# Mutating a minibinder against a cAMP-binding domain

The target is a cAMP-binding domain of CRP or of a regulatory subunit of cAMP-dependent protein kinases, from *Bittarella massiliensis*.

Target sequence: MTVQEWLAGEEEGRRAQLQEQFANLAPGTEIRLLDLNSGEVLMRQGDSWWEVCTLIEGRVQVATHQPNYTTYTLREFSPFVRFGHWEALGKSPFLAATVRAKSTCRFCALSREAYLRWLTDSPQVLMKEASEAVSALLYQGLLDRNTLVMESESRVAFYLVSCFQAEGHKGGTGVVIRRSHQEIAEATSLSVRTVTRILHRLRERGLAGSKKGKVALAPSQAEALRELFPPF

Starting minibinder: MDEFVKKILKKFVLKALKLDLYILEMKIGAVERLMELLRKQGGDDPDAKFIIKIFEAYLEKLQKSVKKAKKEIEEIEEEEEEEEEEEE

Backbone model:
Amino acid sequence: MTVQEWLAGEEEGRRAQLQEQFANLAPGTEIRLLDLNSGEVLMRQGDSWWEVCTLIEGRVQVATHQPNYTTYTLREFSPFVRFGHWEALGKSPFLAATVRAKSTCRFCALSREAYLRWLTDSPQVLMKEASEAVSALLYQGLLDRNTLVMESESRVAFYLVSCFQAEGHKGGTGVVIRRSHQEIAEATSLSVRTVTRILHRLRERGLAGSKKGKVALAPSQAEALRELFPPF
Amino acid sequence: MDEFVKKILKKFVLKALKLDLYILEMKIGAVERLMELLRKQGGDDPDAKFIIKIFEAYLEKLQKSVKKAKKEIEEIEEEEEEEEEEEE
């Protein structure tokens, strides 16, 4: 459907907001309306994607799947927010983040070509998009720029779960990981001091136990540790 | 076992660094395109010039991050090659 046809059908007092959000978009531009239920995924990190979507109703959660413990940078967004535009501007074939609906959501999808033409044809829209890009970059600069690197805790968690699986588990009684802190440090490329600190924090959080200086894991603890590193 | 886990963790870290590099290069490309459009359409607009200056400063930071990520990837890949030769 065209933008003109879409906006003509909108009544709910939102038409003025939509006209402002899509200001100067050519009236004959093709758009696609998308409706998602809560929990459904608009776009997945790593997937090929060729549209620019604007959230016009509902709430979404954006996550970047990372290998470290802090990998899930979960931000929630409400209208109006755009997705896929960084990839369009950067000519990138694959998505950098996952977008998941947290309520009933509606999106307006433009082709990459329509989005780029919109910016090219309207200095006002270009200024708005550039200003929002500055804001996004400054916000990300306030966050740890190395969140994409696998963190020490994630390495230790992965190692422990691997040992748990290899050593087996006996009913609900759990397993003692027969590895010294030195052995864990060597396997994870960490200092012994770092490993010891991490294991202490995991114990404080109830994610691991200890028996005579060795890590002890119940099956539920091993399951919880899996959440500290992404699947391979 | 511990050597196997170490190899898996190195591959995991390498995959994470390559993803980081991909995202950094995407942002560089996007910022460069926005700057190009602003120069062409914004002309002497002070607001456009201000945004371009912010983008220039940010590009410098992004380019440094790219160099760092590439160096880390090279170091890990060199370590893997040496370990494979020692195993043979």

All structures and binding outcomes here are predictions of the interface and its quality, with no experiment behind them.

## 1. Lys27Asn/Ala48Leu

The Lys27Asn/Ala48Leu mutant is predicted to bind far worse than the starting sequence, which remains the working design. Binder Lys27 lies against target Trp86 and hydrogen-bonds to target Gln140, whereas the shorter Asn hardly reaches either. Binder Arg33 and Tyr58 also lose hydrogen bonds to the target backbone. Position 48 only grazes target Met127 before and after, so position 27 is the likelier cause.

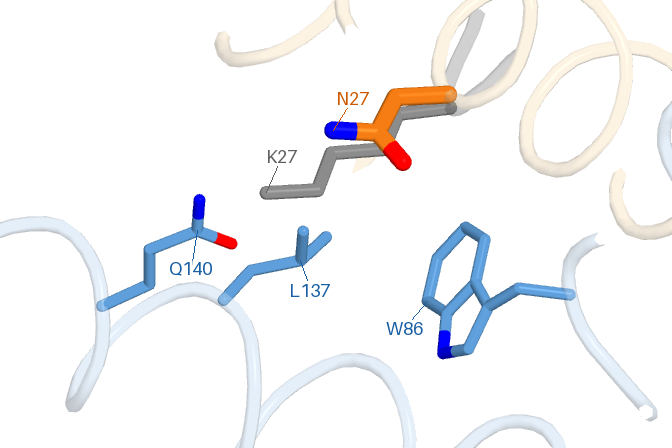
Lys27Asn near target Trp86, Leu137 and Gln140, with the old side chain gray, the new one orange and target residues blue. Throughout, dashed lines are the polar contacts of just the one model drawn; the text counts only contacts that most of the models share.

## 2. Leu37Ala/Gln41Glu

If Leu37Ala/Gln41Glu is engineered in, the target is expected to find the binder a much looser partner. Both positions still touch target Leu126, but Glu41 loses the hydrogen bonds that Gln makes to the backbone of target Leu119 and Thr120. A carboxylate may be unwelcome there, or Ala may cover too little of the nonpolar surface. Neither mutation is kept.

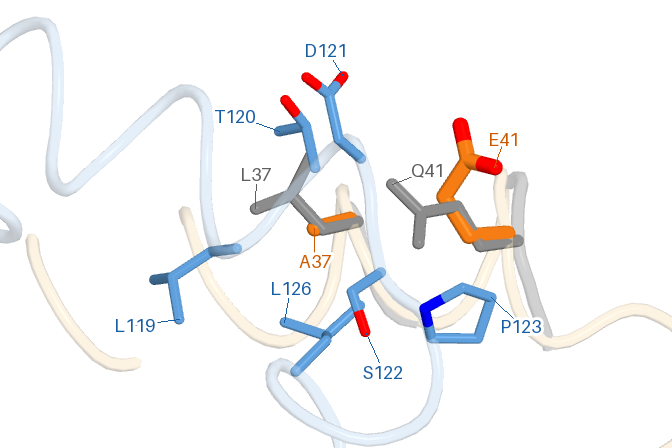
Gln41Glu and Leu37Ala beside target Leu119, Thr120 and Leu126.

## 3. Ala16Lys/Arg33Thr

Swapping in Ala16Lys/Arg33Thr gives a stronger predicted binder, which becomes the working design. Binder Lys16 trades alanine's contact with target Pro67 for target Gln66 and Glu151, bringing a positive charge toward an acid. Binder Thr33 keeps the hydrogen bond to the backbone of target Leu89 and removes the positive charge that Arg holds near target Lys91. Better electrostatics at either site could explain the gain.

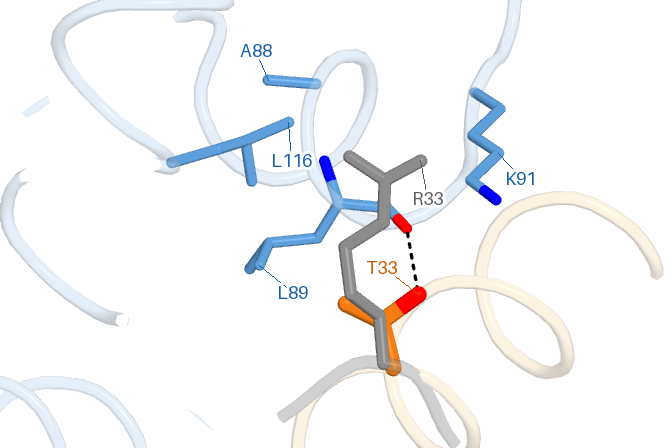
Arg33Thr with target Ala88, Leu89, Lys91 and Leu116.

## 4. Leu38Ile/Gln41Ser

In the prediction, Leu38Ile/Gln41Ser looks neither better nor worse than the working design, and it is set aside. Binder Ile38 keeps target Leu126 and adds Met127, while Ser41 is too short to keep glutamine's hydrogen bonds to the target backbone. Those bonds therefore seem dispensable, which points to the new charge or the trimmed Leu37 as the trouble in mutant 2.

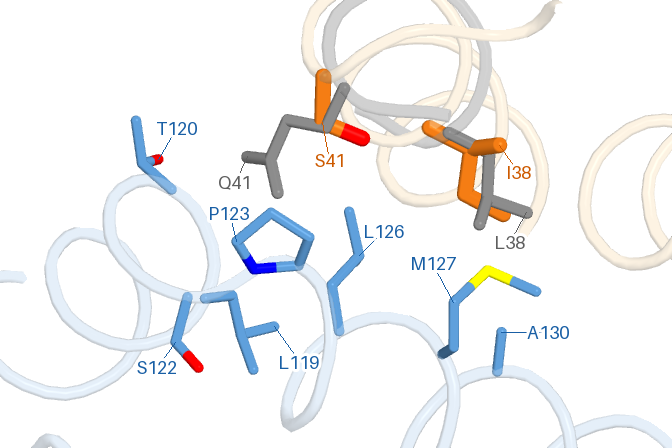
Gln41Ser and Leu38Ile near target Leu119, Thr120, Leu126 and Met127.

## 5. Ile8Ala/Lys27Gln/Ile54Gln/Tyr58Gln

With Ile8Ala/Lys27Gln/Ile54Gln/Tyr58Gln built in, the target is predicted to gain a tighter partner, and all four mutations join the working design. Binder Lys27 only skims the target in the preceding model, but Gln27 settles against target Trp86 and Leu137 and hydrogen-bonds to Gln140. A neutral amide plausibly suits this partly nonpolar spot.

Binder Ala8 keeps target Phe158 but loses Phe232, Gln54 stays on target Val134, and Gln58 keeps target Leu137 but loses Leu138. Nearby, binder Phe12 gains target Phe158 and Phe229. Gln27 is an attractive explanation, but the credit belongs to the set.

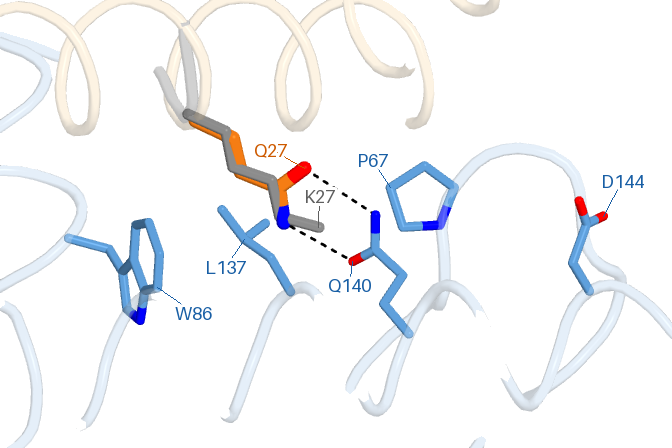
Lys27Gln among target Trp86, Leu137 and Gln140.

## 6. Ile23Thr/Ile51Val

Introducing Ile23Thr/Ile51Val leaves an equally good predicted binder, so the working design stands. Binder Thr23 holds target Pro67 but gives up His65 and Ala96, and position 51 shifts from target Val134 to Ala130. The salt bridge that binder Lys16 now makes with target Glu151 also disappears, apparently at little cost.

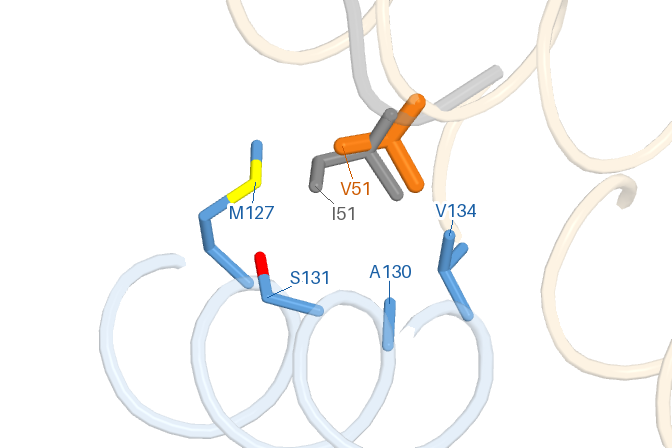
Ile51Val facing target Met127, Ala130, Ser131 and Val134.

## 7. Gly43Pro/Phe50Glu

The Gly43Pro/Phe50Glu mutant is modelled as binding about as well as the working design and is not retained. Position 43 lies in the loop between the binder's helices and position 50 in the second helix. Neither has a persistent target contact before or after, which fits the outcome.

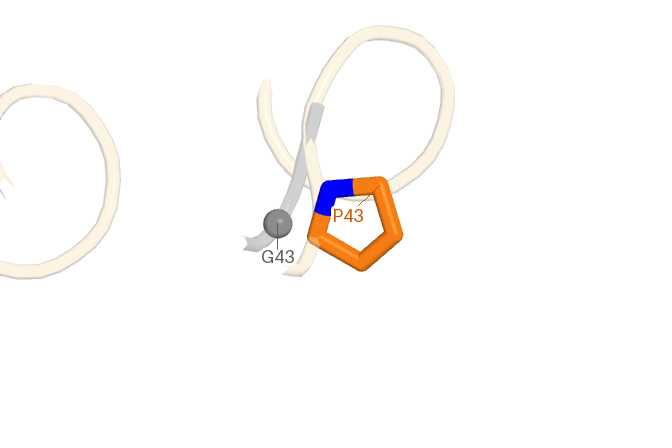
Gly43Pro, with no target residue close enough to draw.

## 8. Leu24Phe/Ala30Gly

If Leu24Phe/Ala30Gly goes in, the target is expected to find its partner essentially unchanged, and the working design stays. Binder Phe24 leaves target Pro67 and merely brushes Gln140. Gly30 lacks the methyl group that rests on target Trp86 and Leu89. The interface thins at both sites, and the contacts do not explain why this is tolerated.

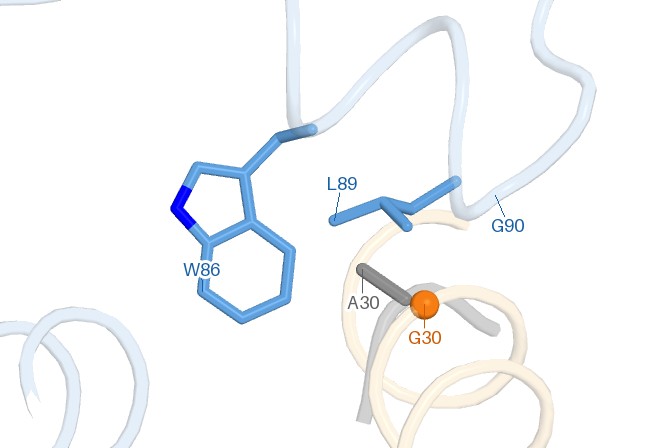
Ala30Gly opposite target Trp86, Leu89 and Gly90.

## 9. Ala8Met/Leu9Phe/Leu19Val/Glu78Lys

Swapping in Ala8Met/Leu9Phe/Leu19Val/Glu78Lys leaves predicted binding about level, and none is carried forward. The larger side chains find no new partners: binder Met8 still meets target Phe158, and Phe9 still meets target Arg155, Phe158 and Thr188. Binder Val19 keeps target His65 but loses Gln45 and Phe232, while position 78 stays out of the interface.

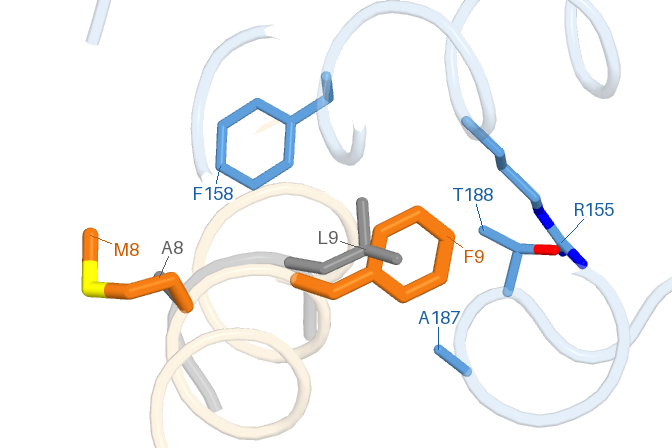
Leu9Phe and Ala8Met beside target Arg155, Phe158 and Thr188.

## 10. Phe12Ile/Leu19Val/Gln27Asn/Phe55Asn

The Phe12Ile/Leu19Val/Gln27Asn/Phe55Asn mutant looks, by prediction, like a far worse binder than the working design and is dropped. Binder Ile12 loses target Phe229, and Val19 disengages. Asn27, a methylene shorter than Gln, loses the hydrogen bond to target Gln140 and scarcely meets Trp86 or Leu137. Binder Asn55 largely vacates the nonpolar patch of target Ala130, Ala133 and Val134. Val19 is tolerated in mutant 9, so suspicion falls on the other three.

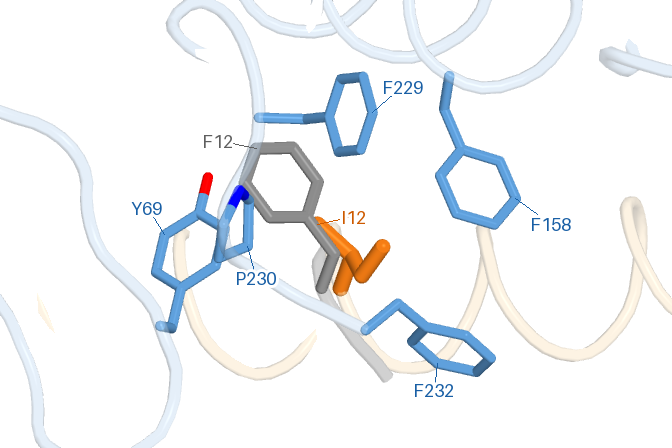
Phe12Ile among target Phe158, Phe229, Pro230 and Phe232.

## 11. Val5Ile/Ser65Lys

With Val5Ile/Ser65Lys engineered in, the target is predicted to hold the binder about as tightly as before. Binder Ile5 adds target Cys163 to Tyr159 and Ser162. Binder position 65 exchanges a hydrogen bond to target Asn68 for a salt bridge with Asp144, perhaps an even trade of polar interactions. The working design is unchanged.

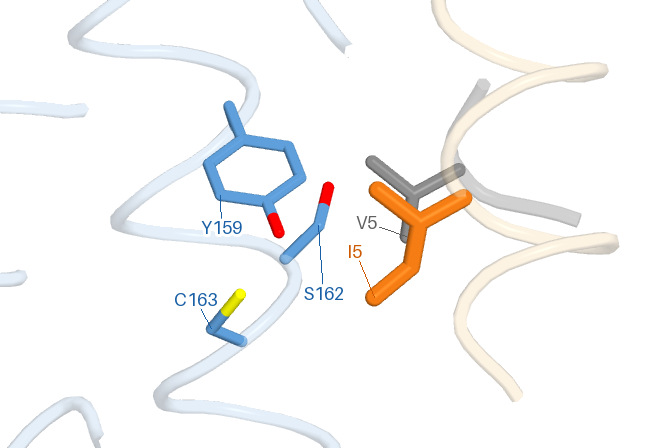
Val5Ile with target Tyr159, Ser162 and Cys163.

## 12. Leu9Trp/Phe55Leu

Substituting Leu9Trp/Phe55Leu gives a binder computed to be equally good, and it is not adopted. Binder Trp9 loses leucine's hold on target Arg155, Phe158 and Thr188, while Leu55 retains only target Val134. The contacts would suggest a penalty and do not account for its absence. Unlike Asn, though, Leu keeps position 55 hydrophobic.

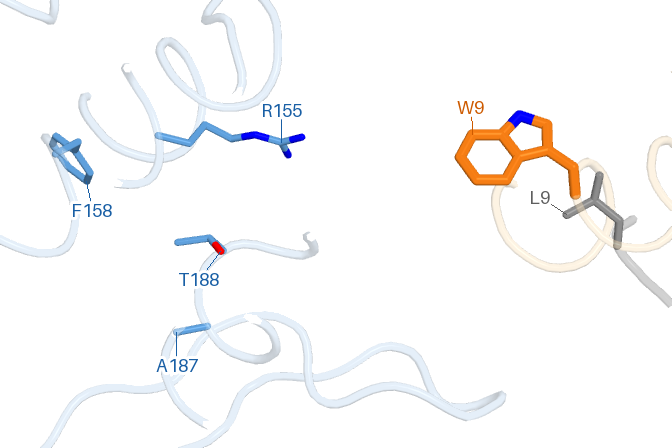
Leu9Trp near target Arg155, Phe158, Ala187 and Thr188.

## 13. Ile23Met/Met26Gln/Ile51Val/Gln58Arg

The Ile23Met/Met26Gln/Ile51Val/Gln58Arg mutant is predicted to bind worse than the working design, which stays. Binder Met23 keeps only target Ala96. Binder Gln26 gains a hydrogen bond to target Ser92, but loses Ala96 and puts a polar group beside Trp86, where shedding water may cost more than the bond repays. Binder Arg58 brings a charge to its contact with target Leu137, and Val51 shifts as in mutant 6. No single cause is isolated.

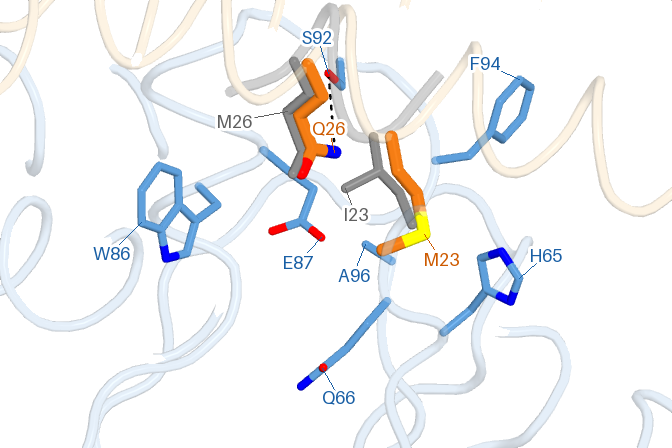
Met26Gln and Ile23Met with target His65, Trp86, Glu87, Ser92 and Ala96.

## 14. Ala8Phe/Lys15Val/Gln27Ser/Ala30Phe

If Ala8Phe/Lys15Val/Gln27Ser/Ala30Phe is introduced, the target is expected to find a much looser partner, so the set is discarded. Binder Ser27 loses target Leu137 and the hydrogen bond to Gln140. Binder Phe30 adds target His85 and Ala133, but a ring in place of a methyl may wedge the surfaces apart. Binder Phe8 stays on target Phe158 while its neighbour Leu9 loses that contact, and Val15 moves from target Phe232 to Gln66 and Leu148.

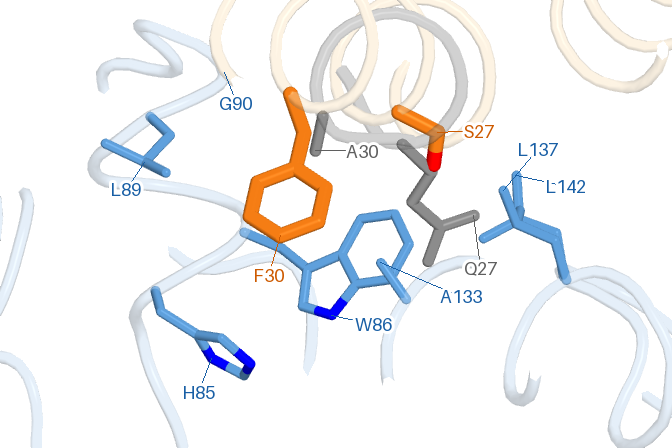
Ala30Phe and Gln27Ser among target His85, Trp86, Leu89, Ala133 and Leu142.

## 15. Leu19Ala/Ala30Trp/Leu37Tyr/Ile51Met

Swapping in Leu19Ala/Ala30Trp/Leu37Tyr/Ile51Met leaves a far weaker predicted binder, which is also discarded. Binder Ala19 loses contact, although Trp30, Tyr37 and Met51 all touch more of the target. As Trp30 reaches target Ala133, Ala136 and Leu137, binder Met26 and Gln27 both come off target Trp86. Together with mutant 14, this suggests that bulk at position 30 disturbs neighbouring contacts, though neither mutant tests it alone.

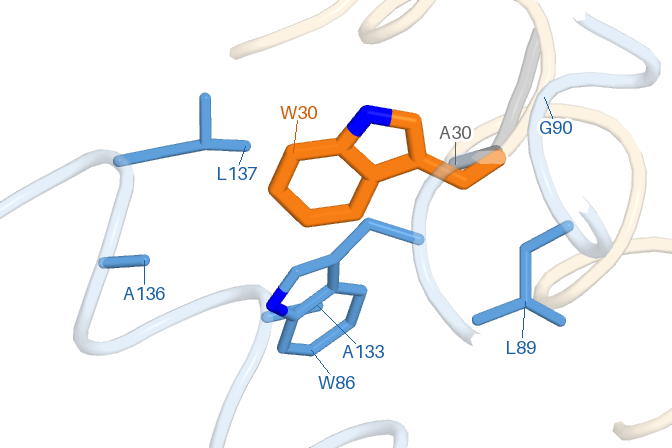
Ala30Trp with target Trp86, Leu89, Ala133, Ala136 and Leu137.

## 16. Lys15Arg/Asp20Val

As modelled, Lys15Arg/Asp20Val binds neither better nor worse than the working design and is left behind. Binder Arg15 makes only glancing contact with target Phe232. Binder Val20 loses both target Pro67 and aspartate's hydrogen bond to the backbone of target Asn68. These interactions apparently contribute little on balance.

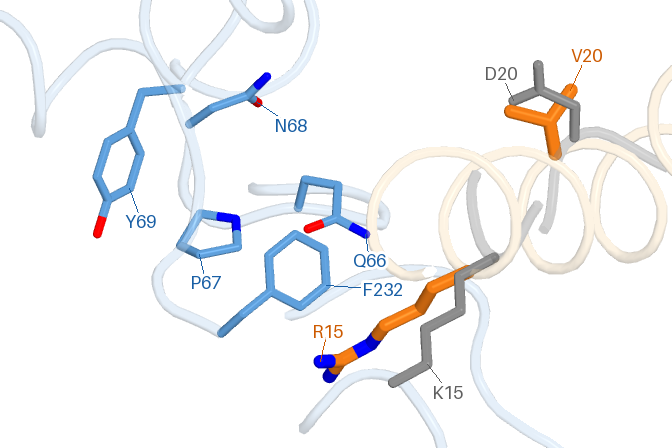
Asp20Val and Lys15Arg near target Pro67, Asn68 and Phe232.

## 17. Leu19Asn/Gln58Pro

Given Leu19Asn/Gln58Pro, the target is predicted to see much the same partner, and the working design stands. Binder Asn19 replaces leucine's packing against target Gln45, His65 and Phe232 with a hydrogen bond to Gln45, which may compensate. Binder Pro58 still touches target Leu137. Proline usually strains a helix, but no net penalty shows here.

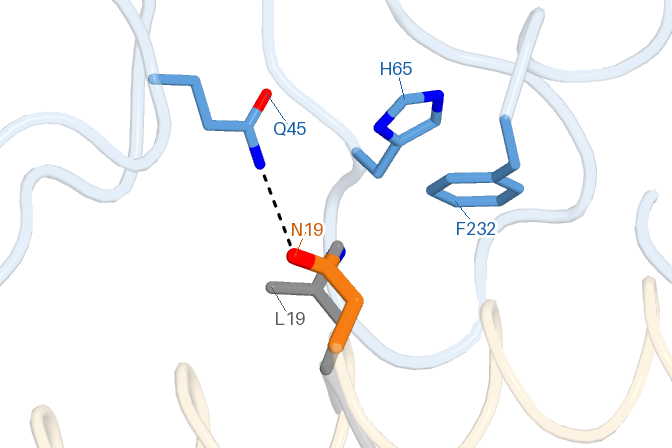
Leu19Asn beside target Gln45, His65 and Phe232.

## 18. Asp47Glu/Ala48Leu

Putting in Asp47Glu/Ala48Leu leaves the expected affinity about the same, so neither is kept. Both longer side chains reach target Met127, while binder Lys16 loses its salt bridge, Gln41 its hydrogen bond to target Leu119, and Ile51 its contact with target Val134. Gains and losses may cancel. The tolerance of Leu48 here further implicates Asn27 in mutant 1.

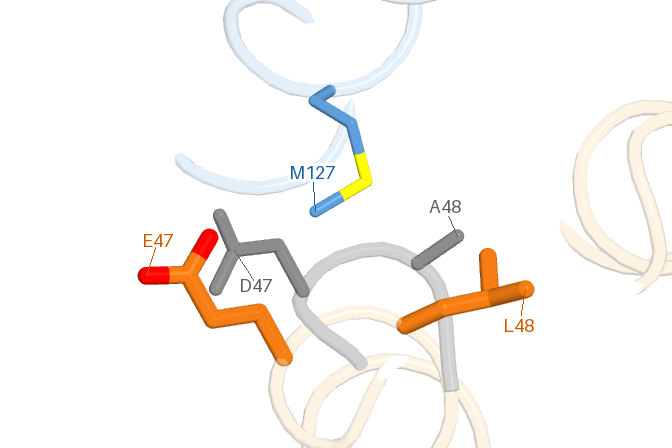
Asp47Glu and Ala48Leu next to target Met127.

## The final design and what the target wants

The best design overall is mutant 5, which carries Ile8Ala/Ala16Lys/Lys27Gln/Arg33Thr/Ile54Gln/Tyr58Gln relative to the start. It is predicted to bind better than the starting sequence, with a confidently modelled interface.

Final sequence: MDEFVKKALKKFVLKKLKLDLYILEMQIGAVETLMELLRKQGGDDPDAKFIIKQFEAQLEKLQKSVKKAKKEIEEIEEEEEEEEEEEE

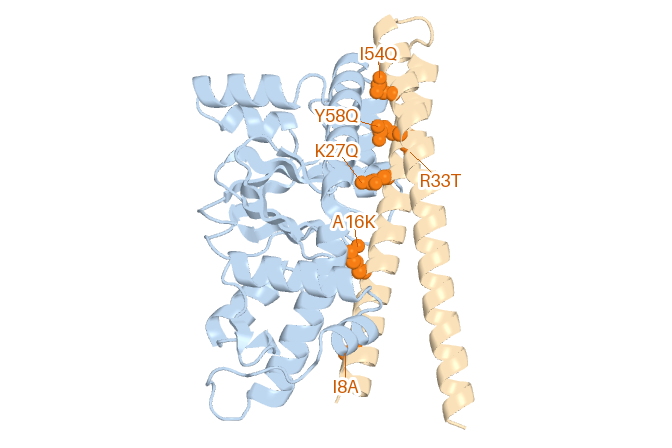
The final complex, with the target pale blue, the binder pale orange and side chains that differ from the start as orange spheres.

The predictions favor a largely hydrophobic face along the binder's first helix, fitted closely around target Trp86 and Leu89. There they favor Met at 26, Gln at 27 with the reach to hydrogen-bond to target Gln140, and a small residue at 30. On either side, binder Phe12 sits among target Phe158, Phe229 and Phe232, and binder Leu37 covers target Leu119 and Leu126. On the second helix, Phe or Leu at 55 suits the patch around target Val134. Binder Lys16 near target Glu151 and neutral Thr33 beside target Leu89 are favored as a pair, although the salt bridge itself appears dispensable.

Binder positions 5, 9, 19, 20 and 65 tolerate substitution, and extra contacts alone do not ensure better predicted binding. Because every mutant combines mutations, the warnings are inferences, but the predictions argue against Asn or Ser at 27, aromatic bulk at 30, Asn at 55, and Ala37 combined with Glu41.